# A minibinder against an actinomycete acyl-CoA thioesterase

The target was an acyl-CoA thioesterase from Actinomycetes, a kind of enzyme that hydrolyses the bond between an acyl group and coenzyme A. The binding site lay along a beta strand and extended over neighbouring strands and a loop.

Target sequence, possibly a single domain of the protein: MTWTTTVHPWSYDFDYLGHLTAAVYPKAFEQARVEYLRGRWKTRSPAYVVAAHRMRYLREILEEDAPLQVVIRPVRLGRSSIDLAELLLDAKGTVCNRSEATLVAWDVEARGPRPLTAGERDALEDDVDHTPAPQPSAGSDPCRHTGDRNPL

Starting binder, 66 residues long: SSYEVVLLFLPGANDEDYEELMSMAREVEETGSEEKLDKFFKKAQELADNFDGGPPVFLNFVFKLS

Co-folded model of the target and the binder:
Amino acid sequence: MTWTTTVHPWSYDFDYLGHLTAAVYPKAFEQARVEYLRGRWKTRSPAYVVAAHRMRYLREILEEDAPLQVVIRPVRLGRSSIDLAELLLDAKGTVCNRSEATLVAWDVEARGPRPLTAGERDALEDDVDHTPAPQPSAGSDPCRHTGDRNPL
Amino acid sequence: SSYEVVLLFLPGANDEDYEELMSMAREVEETGSEEKLDKFFKKAQELADNFDGGPPVFLNFVFKLS
Repeated sequence: MTWTTTVHPWSYDFDYLGHLTAAVYPKAFEQARVEYLRGRWKTRSPAYVVAAHRMRYLREILEEDAPLQVVIRPVRLGRSSIDLAELLLDAKGTVCNRSEATLVAWDVEARGPRPLTAGERDALEDDVDHTPAPQPSAGSDPCRHTGDRNPL
Repeated sequence: SSYEVVLLFLPGANDEDYEELMSMAREVEETGSEEKLDKFFKKAQELADNFDGGPPVFLNFVFKLS
């Protein structure tokens, strides 16, 4: 099951050429992750850090393409980590950015990583889809189409 | 062609894993290979889940894919 949220960029999130600035993309994903985990872990303050994040930029985003949607799907739970497949969509549902992130559960007092609790793991388990994001064949295709039938 | 941005904020890595990660990143840069980028990122994900007591790793990459 995929989870989605709507993102409304500010007019100041666009540069003088009318493009969504590079800094907005990781911010949109981070806001969505916080919302997702608030709901699943039933806490206002999910304790994690983003340890790894890759973003593939597929299409520029203009002001008229808003509002945007972020799609999140967990694909693997590790000992301390959560691997997410993520998409940023425009108002027409076009994939503009494809992302993967690894979140690491964080012990705020010890200021370091900790294992996921059983409750945290159980809350995410039914969401997990082990299907990896589509990738090019062994003969590489450096550009993935936004027409991927499985968004996650 | 496309590009990817990779942001790493790993809690820690020993010297051997750090050097392997950097070697993999150089190979991606030199080849533009998506397959090698996938392997590089998978290594980073493994370190995120199985970090050791080494120093934290903060790295940013922009890879142009061929």

All structures here were modelled, and the changes in binding are computed estimates that no experiment has checked.

In the starting model, the binder's first strand paired with the target through backbone hydrogen bonds, joining binder Tyr3, Val5, Leu7 and Phe9 to target Tyr57, Met55, His53 and Ala51, respectively. The binder's second helix ran alongside, from target Arg56 to the loop around Arg79. Each mutant was made from the running best and compared with it, beginning with this design.

## The paired strand

Isoleucine in place of binder Leu7 was predicted to be tolerated, scoring about level with the starting design, which remained the running best. Leucine had rested against target Met55. Isoleucine gave up that contact and the binder shifted, but the backbone hydrogen bond to target His53 survived, suggesting that the side-chain contact was dispensable.

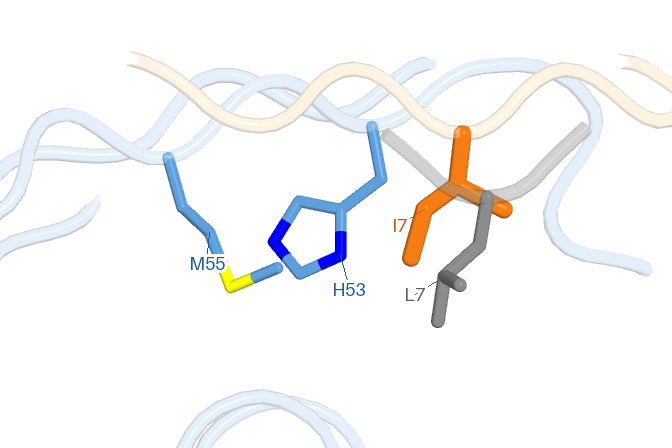
Isoleucine (orange) in place of binder Leu7 (gray), with target His53 and Met55 in blue. The close-ups each come from a single predicted structure, whose polar contacts are dashed; a bond that most other predictions lack is treated as absent in the text.

With tyrosine in place of binder Leu8, computed binding went down sharply. Both side chains lay against target Ala52, and binder Phe9 gained a contact with target Trp106. However, binder Leu7 lost its packing with target Met55, as did binder Leu10 with target Ala51. The larger ring may have disturbed the fit of its neighbours.

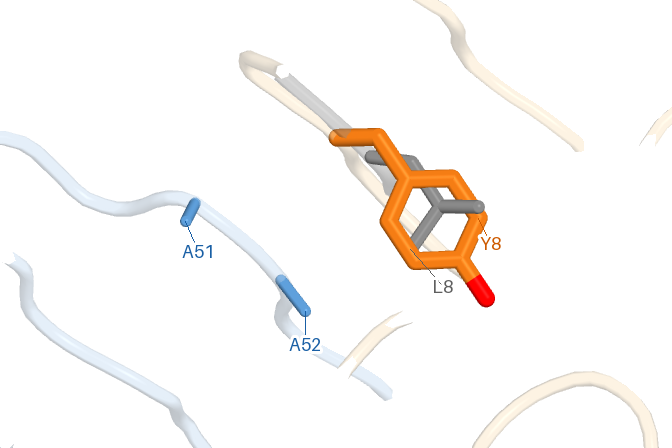
Tyrosine in place of binder Leu8, beside target Ala51 and Ala52.

Phenylalanine in place of the same Leu8 also scored far below the running best. It still met target Ala52, but binder Tyr3 lost its backbone hydrogen bond to target Tyr57, and binder Val6 and Leu7 came away from target Arg54 and Met55. Since phenylalanine lacks tyrosine's hydroxyl, aromatic bulk was the likelier problem in both mutants.

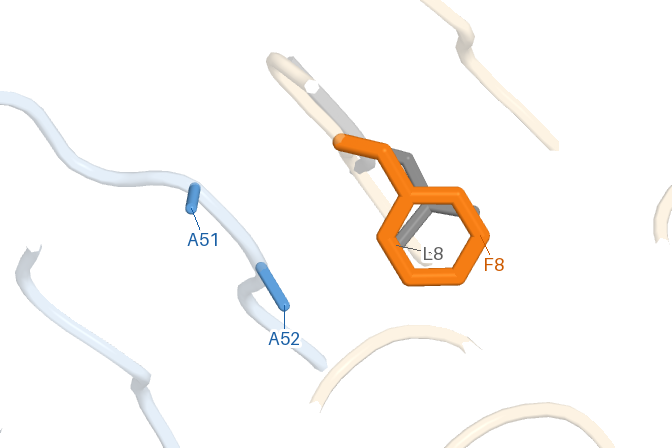
Phenylalanine in place of binder Leu8, beside target Ala51 and Ala52.

## Helix and strand along target Ala51 to Arg56

Histidine in place of binder Leu37 was predicted to bind far worse. Leucine had only grazed target Arg54, and the mutant could not be placed on the target with confidence. So slight a contact did not explain the loss, although leucine may have helped to seat the helix within the binder's own fold.

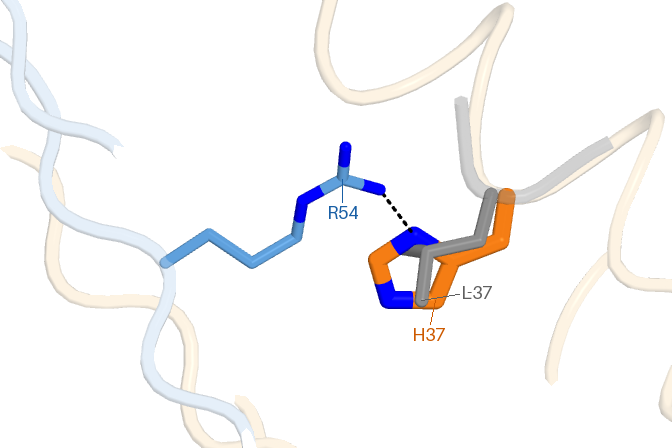
Histidine in place of binder Leu37, with target Arg54.

Lysine in place of binder Glu34 was predicted to be severely damaging. Glutamate had lain against target Arg56 and formed a salt bridge with it, whereas lysine brought a positive charge close to both Arg54 and Arg56. Binder Leu37 gained packing, while Glu4 and Leu10 lost some. Exchanging attraction for repulsion was the most plausible cause.

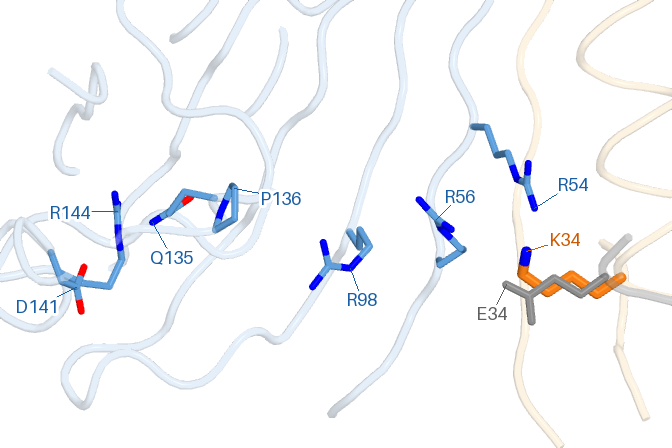
Lysine in place of binder Glu34, with target residues including Arg54 and Arg56.

Predicted affinity was much lower with valine in place of binder Leu10. Leucine had sat firmly against target Ala51, which valine, shorter by a carbon, scarcely reached. Alanine projects very little from a strand, so the binder probably had to supply the length for this hydrophobic contact.

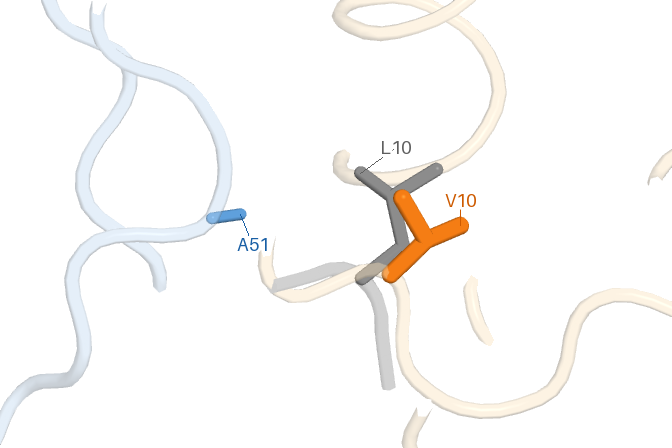
Valine in place of binder Leu10, near target Ala51.

Glutamate in place of binder Asp38 scored below the running best. The salt bridge to target Arg54 persisted, but the longer side chain carried its negative charge close to target Glu100. Binder Leu10 also lost its packing with target Ala51, and binder Asp49 its hydrogen bond to the backbone of target Ser81. The placement of the charge appeared to matter as well as its sign.

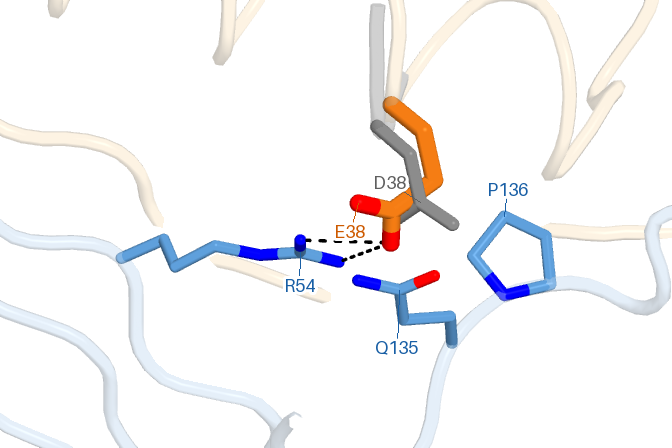
Glutamate in place of binder Asp38, with target Arg54, Gln135 and Pro136.

Computed binding fell steeply with glutamate in place of binder Phe41. The ring had covered target Ala52, His53, Arg54 and Glu100, and without it the modelling found no reliable arrangement of the complex. Glutamate offered much less nonpolar surface and could also have been repelled by Glu100, though this mutant could not separate the two effects.

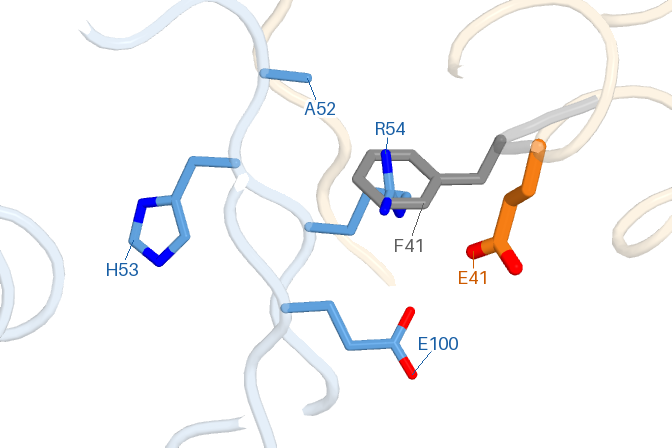
Glutamate in place of binder Phe41, with target Ala52, His53, Arg54 and Glu100.

## Side chains at the hydrogen-bonded strand positions

Aspartate in place of binder Phe9 was predicted to bind better, and this mutant became the running best. Both residues made the same backbone hydrogen bond to target Ala51, so the contacts did not account for the gain. One possibility is that a small polar group suited a position where the large hydrophobic ring had found no steady partner on the target.

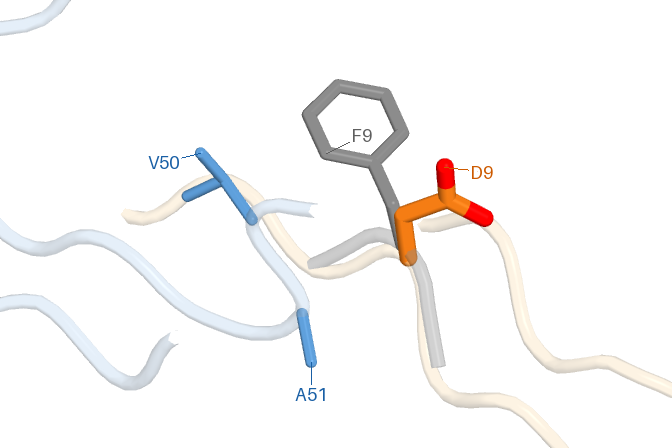
Aspartate in place of binder Phe9, near target Val50 and Ala51.

Glutamate in place of the new Asp9 lowered predicted affinity, so aspartate stayed. The backbone bond to target Ala51 held, but binder Asp49 lost its packing with target Gly78 and its hydrogen bond to the backbone of Arg79. Negative charge alone was apparently not enough, and the extra length may have unsettled the helix's hold on the loop.

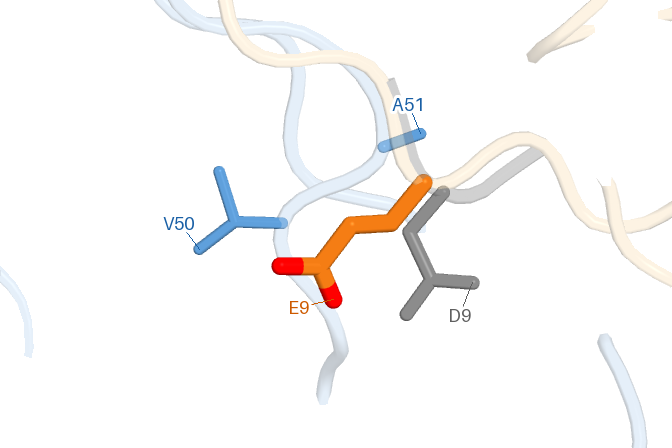
Glutamate in place of binder Asp9, near target Val50 and Ala51.

Threonine in place of binder Val5 was predicted to be advantageous, and it joined Asp9 in the running best. Valine had leaned on target Met55 and Tyr57. Threonine kept the backbone hydrogen bond to Met55 but packed only against Tyr57. It has valine's branched, strand-favouring shape, with a hydroxyl replacing a methyl group, and may have fitted more easily. No new contact appeared that would explain the gain.

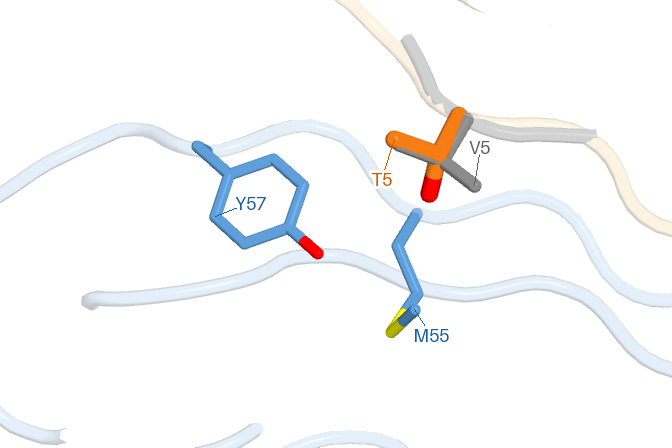
Threonine in place of binder Val5, beside target Met55 and Tyr57.

## Around target Thr102 and Tyr57

With lysine in place of binder Gln45, computed binding went down. Glutamine's hydrogen bond to target Thr102 gave way to a salt bridge with target Glu100. Meanwhile, binder Asp49 lost its packing against target Gly78 and Arg79 and its hydrogen bond to the Arg79 backbone. The new charge pair seemingly did not repay these losses.

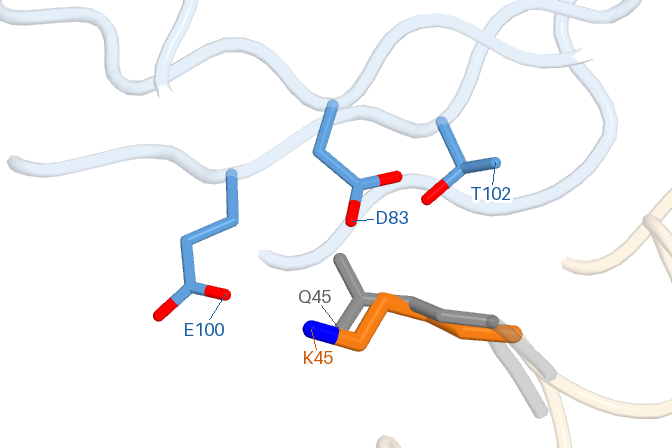
Lysine in place of binder Gln45, with target Asp83, Glu100 and Thr102.

Isoleucine in place of binder Thr5 scored far below the running best. It retained the backbone hydrogen bond and the contact with target Tyr57, and both it and binder Leu7 now pressed against target Met55, but the binder shifted on the target. Taken with valine and threonine, this suggested that hydrophobic bulk at position 5 hindered the overall fit even while adding contacts.

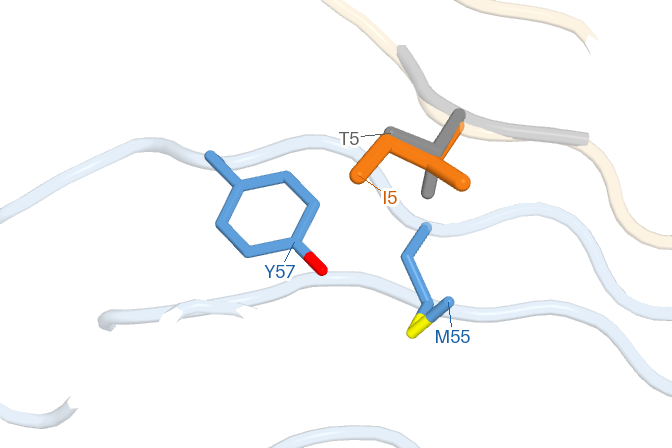
Isoleucine in place of binder Thr5, beside target Met55 and Tyr57.

Isoleucine in place of Leu65, on the binder's second strand, left predicted affinity essentially unchanged and was not carried forward. Leucine had only brushed target Arg56, and isoleucine had no lasting contact with the target. Binder Tyr3 traded its packing with target Tyr57 for Arg149, Asn150 and Pro151, and binder Glu4 came off target Met55. Position 65 appeared peripheral to the interface.

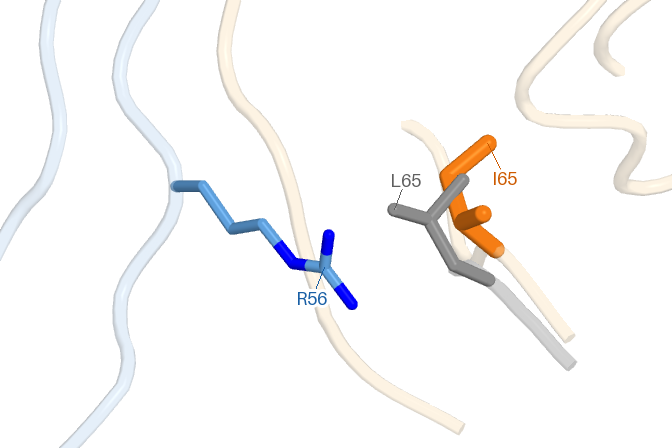
Isoleucine in place of binder Leu65, with target Arg56.

Methionine in place of binder Ala48 was predicted to be highly damaging. Alanine had made only glancing contact with target Ala51, Thr102 and Val104, and methionine settled against all of them. In exchange, binder Leu10 lost its packing with target Ala51, and binder Asp49 with target Ser81. Filling this space probably displaced neighbours that were contributing more.

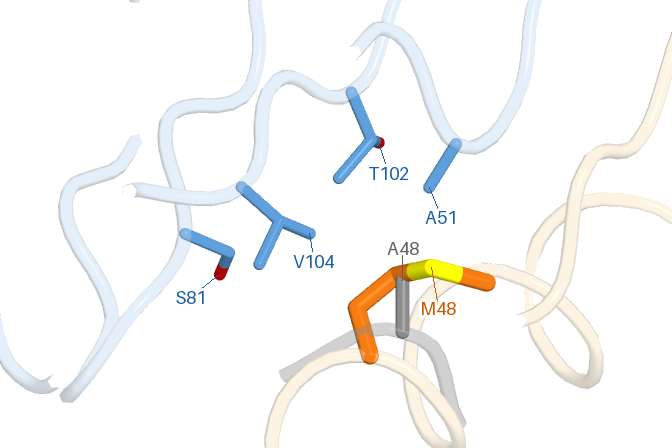
Methionine in place of binder Ala48, with target Ala51, Ser81, Thr102 and Val104.

The mutant with methionine in place of binder Gln45 was predicted to bind far worse. Although similar in length to glutamine, methionine lost the hydrogen bond to target Thr102 and merely skimmed Asp83, Glu100 and Thr102. Lysine had forfeited the same bond, which supported the inference that this polar patch favoured glutamine's amide.

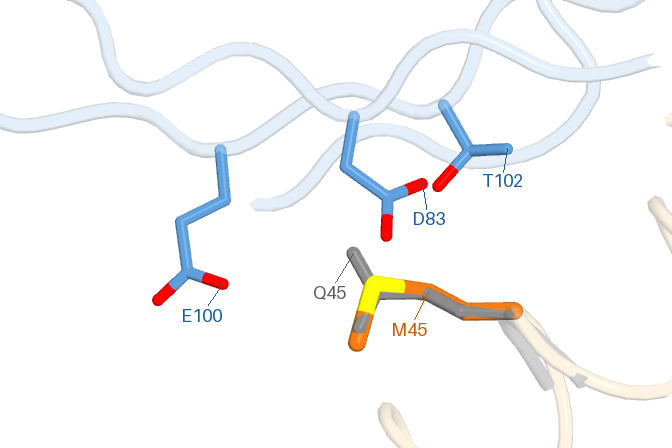
Methionine in place of binder Gln45, with target Asp83, Glu100 and Thr102.

## The interface as a whole

The best design overall carried threonine in place of Val5 and aspartate in place of Phe9. It was predicted to bind far better than the starting design, and its interface was modelled with confidence.

Final binder sequence: SSYETVLLDLPGANDEDYEELMSMAREVEETGSEEKLDKFFKKAQELADNFDGGPPVFLNFVFKLS

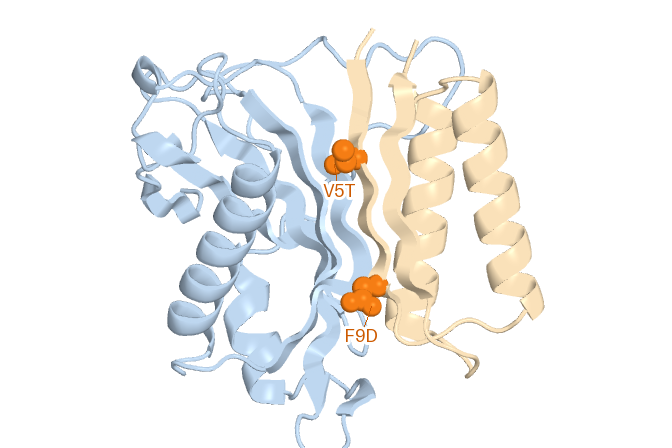
The final complex, with the target in pale blue, the binder in pale orange, and the changed side chains, Thr5 and Asp9, as orange spheres.

For this target, the predictions favoured a binder strand whose backbone paired with target Tyr57, Met55, His53 and Ala51 through positions 3, 5, 7 and 9. Small polar side chains did best at two of these, threonine at 5 and aspartate at 9. Leucine was preferred at binder positions 8 and 10, against target Ala52 and Ala51.

On the binder's helix, the predictions favoured glutamate at 34 and aspartate at 38, opposite target Arg56 and Arg54, together with hydrophobic leucine at 37 and a phenylalanine ring at 41. Further along, they favoured glutamine at 45 to hydrogen-bond with target Thr102, and a small alanine at 48. Binder Asp49 was never mutated, but its hold on target Gly78 to Ser81 loosened in several lower-scoring mutants, so it looked worth preserving.

The models argued against aromatic rings at binder position 8, extra bulk at 5 or 48, a shorter side chain at 10 and longer acids at 9 or 38. They also disfavoured positive charge at 34, polar replacements at 37 or 41, and loss of the amide at 45. Added contacts were no guarantee of higher predicted affinity, especially when they came at the expense of the existing fit along the strand and loop.